A tryptophan on a helix, with a histidine beside it and a lysine one turn along, marks this site on an archaeal PIN domain-containing protein. The binder is a nanobody, numbered sequentially along its chain. Every structure and outcome here is a computed prediction, untested at the bench.

Target: MKYFFDTYALFEIIGRNKNYEKFSNEEIATSTLNLGELYYGLLKNHGKKIAIHWFNKFKNSTIPINENTIRRGMDFKFENRQKKFSFVDCVGYAAARNHSLMFLTGDNEFGGIPGVEFVK

Starting nanobody: EVQLVESGGGLVQPGGSLRLSCAASGRIFNVDLMGWYRQAPGKGRELVAGIIDSSGDTGYADSVKGRFTISRDNAKNTLYLQMNSLRPEDTAVYYCAFELGGLGGRPARIRDYWGQGTLVTVSS

At the outset, the nanobody's CDR1 and CDR2 lie against the target helix carrying Lys49, His53, Trp54 and Lys57. CDR3 reaches across to the target loop around Glu27, and the framework meets the target's Arg16 and His46. Each variant changes the nanobody and is compared with the template, the best design so far.

With D32N in CDR1 and I52F in CDR2, predicted affinity falls. Asn32 packs on the target's His53 but lacks the charge for the aspartate's salt bridge to Lys57. Phe52 adds the target's Ile50 to the isoleucine's contacts, while CDR3 loses a salt bridge to Glu27. The extra packing may not repay the lost charge pairs.

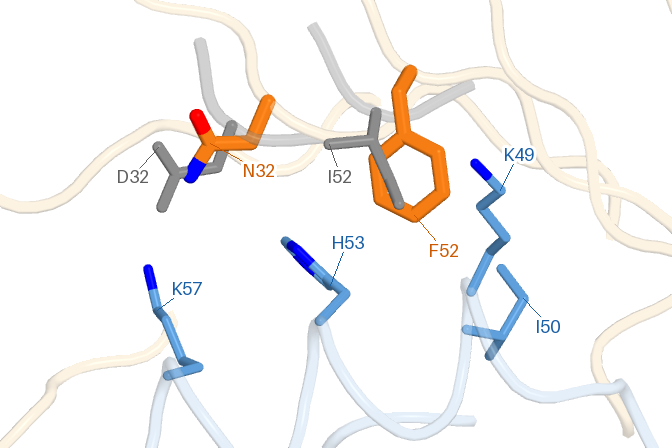
I52F and D32N near target Lys49, Ile50, His53 and Lys57, with old side chains gray, new ones orange and target residues blue. In every panel, a dashed line is a polar contact in that particular model; the discussion ignores those that don't recur across predictions.

E99P and G102S, both in CDR3, decrease predicted affinity sharply, leaving no reliable pose. Glu99 had hydrogen-bonded to the target's His53, packed on Trp54 and paired with Lys57, whereas Gly102 only grazed that lysine. Proline cannot supply those polar contacts and constrains the backbone, making it the likelier cause.

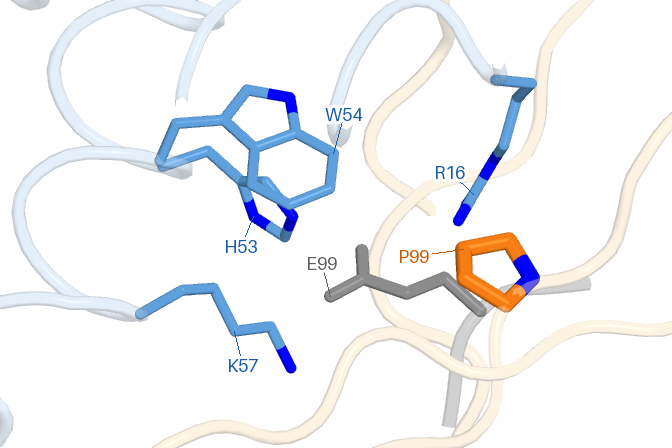
E99P with target Arg16, His53, Trp54 and Lys57.

When E99Y accompanies G102S, predicted affinity rises, and this becomes the template. Tyr99 gives up the glutamate's bonds to the target's His53 and Lys57, but packs on Trp54 and hydrogen-bonds to the backbone of Ile14. An aromatic ring with a polar tip plausibly suits this partly hydrophobic spot. Ser102 hardly reaches Lys57, though its contribution cannot be separated.

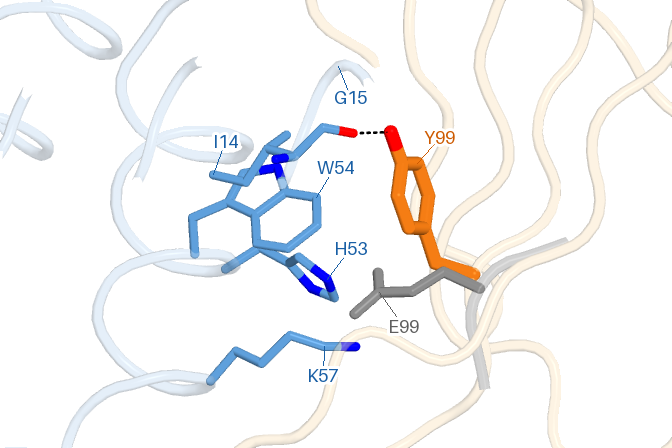
E99Y with target Ile14, Gly15, His53, Trp54 and Lys57.

Predicted affinity falls steeply with G59W in CDR2 and I110T in CDR3, and the binding mode becomes uncertain. Gly59 lay just within reach of the target's His46 and Ile50, where tryptophan may not fit. Ile110 packed on the target's Ile13, Ile28 and Phe58, a greasy cluster that a smaller, polar threonine would presumably fill poorly.

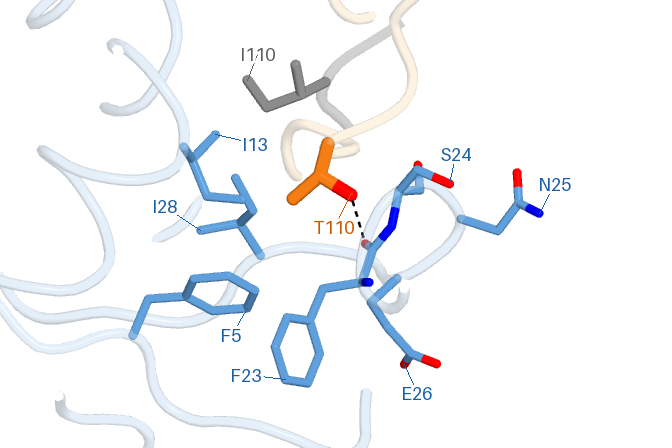
I110T with target residues including Ile13, Asn25 and Ile28.

D57Y in CDR2 with A108L in CDR3 brings a large decrease in predicted affinity and no dependable pose. The nanobody's Asp57 had a salt bridge to the target's Lys49, which tyrosine cannot make. Ala108 sat against the target's Lys57 and Phe58, its backbone bonded to Ile28 and Ser61, so leucine may crowd a close fit.

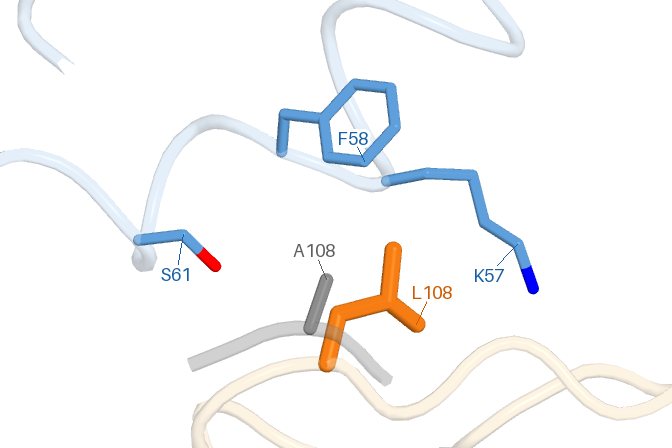
A108L with target Lys57, Phe58 and Ser61.

D32E in CDR1 and P107F in CDR3 increase predicted affinity, and both are carried forward. Glu32 keeps the aspartate's contacts with the target's His53 and Lys57. Where Pro107 packed on Glu27, phenylalanine also covers the target's Met1, Ala29, Ser61 and Ile63. The neighboring Arg106 trades its Glu27 salt bridge for hydrogen bonds to the target backbone at Asn60 and Thr62. The broader packing seems the likeliest source of the gain.

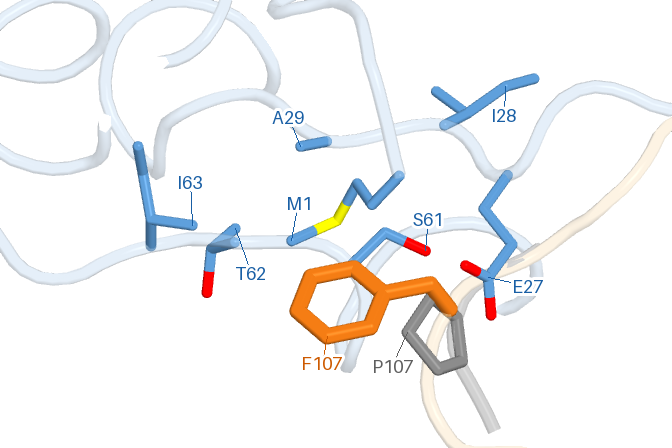
P107F with target Met1, Glu27, Ala29, Ser61 and Ile63.

Combining Y99F and A108P in CDR3 makes predicted affinity fall heavily, and no pose is trustworthy. Phenylalanine lacks the hydroxyl with which Tyr99 can bond to the target's Ile14. Proline has no amide hydrogen, so it could disrupt the backbone bonds that Ala108 made with the target's Ile28 and Ser61.

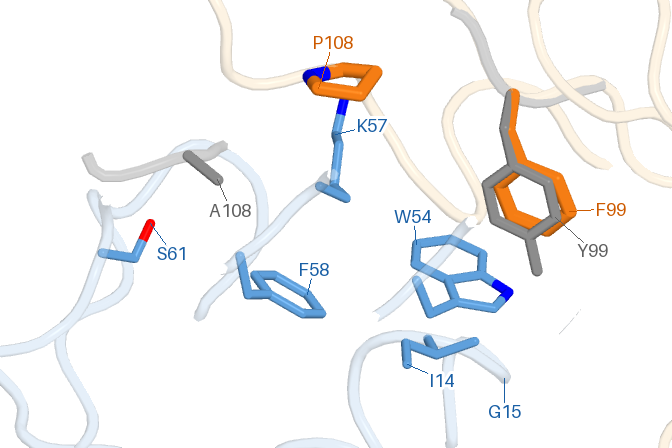
A108P and Y99F, laid onto the earlier design's pose, with target Ile14, Trp54, Phe58 and Ser61.

Pairing Y99F with D112Y, also in CDR3, leaves predicted affinity essentially unchanged, and the template stays. Phe99 loses the hydrogen bond but packs on the target's Ile14 and Trp54. Tyr112 surrenders the salt bridge to Arg16 and only brushes the surface, while framework Tyr37 and Arg45 gain bonds to the target backbone, perhaps compensating. Since Phe99 is tolerated here, proline probably caused the previous collapse.

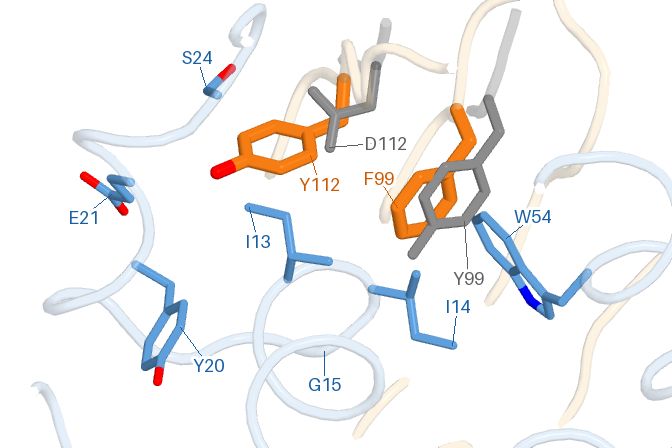
Y99F and D112Y with target Ile14, Tyr20, Glu21 and Trp54.

With D53V in CDR2 and S102Q in CDR3, predicted affinity increases, giving a new template. Position 53 of the nanobody has no lasting target contact before or after, and Gln102, like serine, merely skims the target's Lys57. That lysine gains a hydrogen bond from the Arg109 backbone but loses its bonds to Glu32 and Leu100. The contacts do not explain the gain.

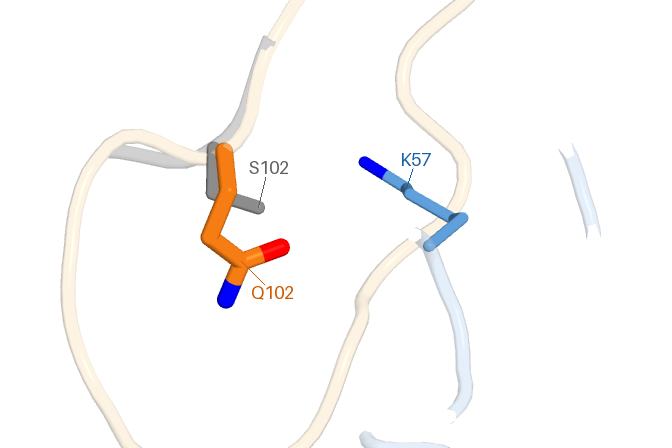
S102Q beside target Lys57.

I52L and D57I in CDR2 decrease predicted affinity. Leu52 packs on the target's Ile50 and His53, where isoleucine had rested on Lys49. The nanobody's Ile57 still touches Lys49 but cannot form the aspartate's salt bridge, so the lysine's loss of an acidic partner may be the cost.

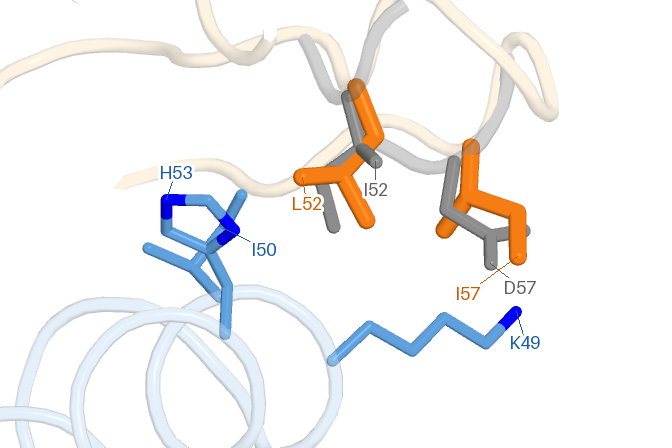
I52L and D57I with target Lys49, Ile50 and His53.

After G101D and Q102E in CDR3, predicted affinity falls. Both original residues only grazed the target's Lys57. Asp101 makes no steady contact, while Glu102 forms a salt bridge with that lysine, as does Glu32 again, and the Arg109 backbone bond to it disappears. Exposed salt bridges may be worth little here, or the loop may need its flexible glycine.

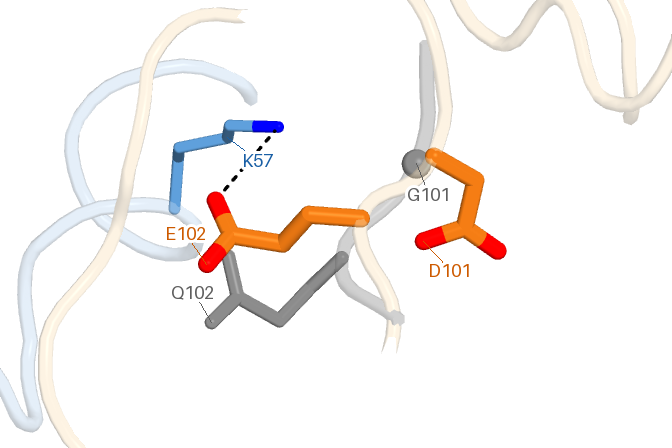
Q102E and G101D near target Lys57.

Y99E and F107P, both returns to starting residues, decrease predicted affinity markedly. Glu99 recovers its bonds to the target's His53 and Lys57 but loses Ile14. Pro107 keeps only Glu27, and Arg106 leaves the target's Asn60 and Thr62 to pair with Glu27 again. This supports the value of the two aromatic rings together, without dividing the credit.

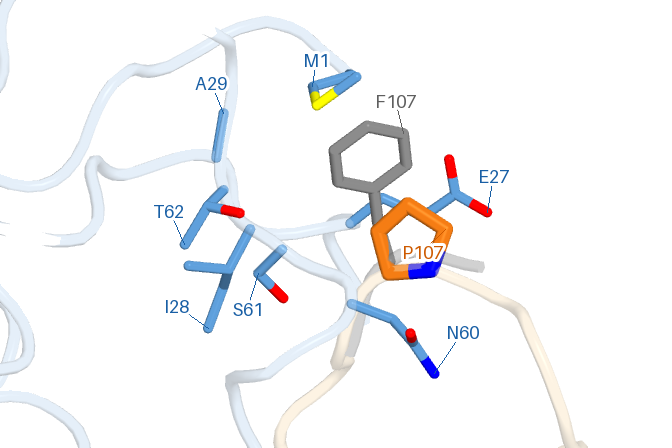
F107P with target Met1, Glu27, Ala29 and Ser61.

Y99D with I110T makes predicted affinity fall. Asp99 bonds to the target's His53 and Lys57 much as glutamate did, and likewise loses Ile14. Thr110 retains Ile13 but loses packing on the target's Ile28, Trp54 and Phe58 and the backbone bond to Asn25, consistent with an underfilled pocket. A pose survives this time, suggesting that G59W contributed to the earlier collapse with threonine.

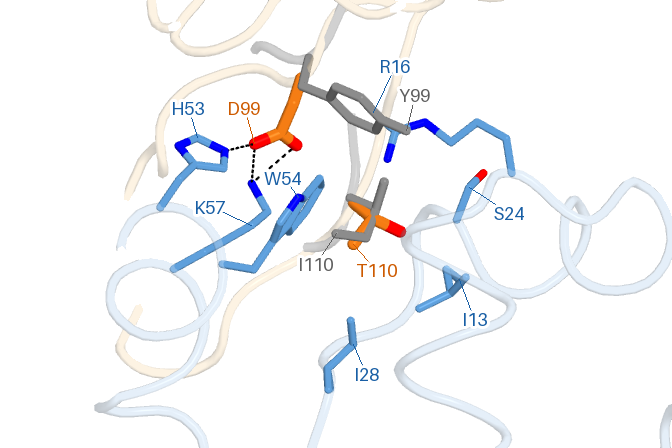
I110T and Y99D with target Ile13, Ile28, His53, Trp54 and Lys57.

For R109E and I110L in CDR3, predicted affinity falls a long way, with no convincing pose. Arg109 had a salt bridge to the target's Glu27 and bonds to Asn25 and Lys57, and glutamate would put like charges together. Leucine preserves the hydrophobicity of Ile110 but branches differently, which may spoil its fit among the target's Ile13, Ile28 and Phe58. Either could be responsible.

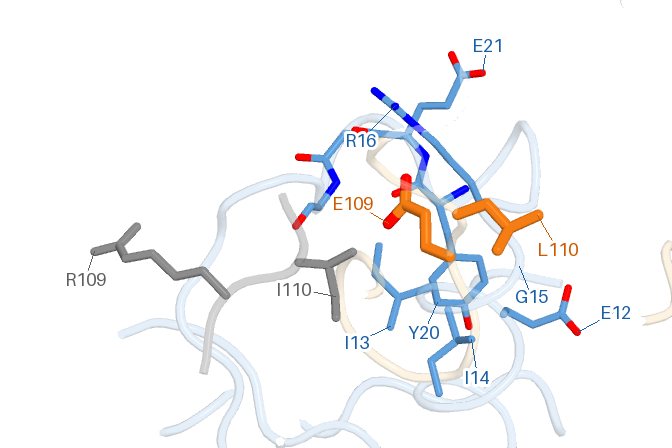
I110L and R109E, laid onto the earlier design's pose, with target residues including Ile13, Arg16 and Phe23.

Y99Q and F107Y decrease predicted affinity. Gln99 stays on the target's Trp54 and hydrogen-bonds to His53, but loses Ile14. Tyr107 keeps the target's Met1, Glu27 and Ser61 but no longer packs on Ala29. The missing ring at 99 or the added hydroxyl at 107 could account for the loss.

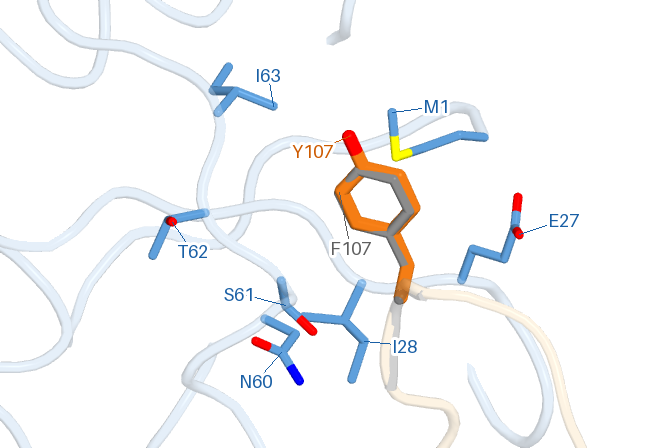
F107Y with target Met1, Glu27, Ser61 and Ile63.

The best design overall is therefore the template established by D53V and S102Q. Relative to the start it carries D32E, D53V, E99Y, G102Q and P107F, and its predicted affinity is far higher, with a confidently modelled interface.

Final nanobody: EVQLVESGGGLVQPGGSLRLSCAASGRIFNVELMGWYRQAPGKGRELVAGIIVSSGDTGYADSVKGRFTISRDNAKNTLYLQMNSLRPEDTAVYYCAFYLGQLGGRFARIRDYWGQGTLVTVSS

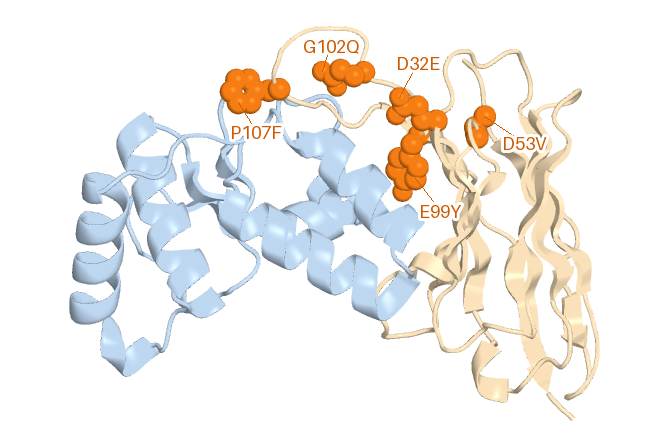
The whole final complex, with the target pale blue, the nanobody pale orange and side chains that differ from the start as orange spheres.

For this target, the predictions favor an interface carried mainly by CDR3, though the paired changes make each position's preference an inference. They point to an aromatic ring at 99 against the target's Ile14 and Trp54, phenylalanine at 107 over Met1 and Ala29, and isoleucine at 110 among Ile13, Ile28 and Phe58. Between the latter two, they favor a small alanine at 108, its backbone free to hydrogen-bond, and arginine at 109 facing the target's Glu27. In CDR2, they favor keeping Ile52 and Asp57 against the target's Lys49. They argue against proline at 99, 107 or 108, bulk at 59 or 108, a small polar side chain at 110, and adding acids to CDR3 simply to pair with the target's Lys57.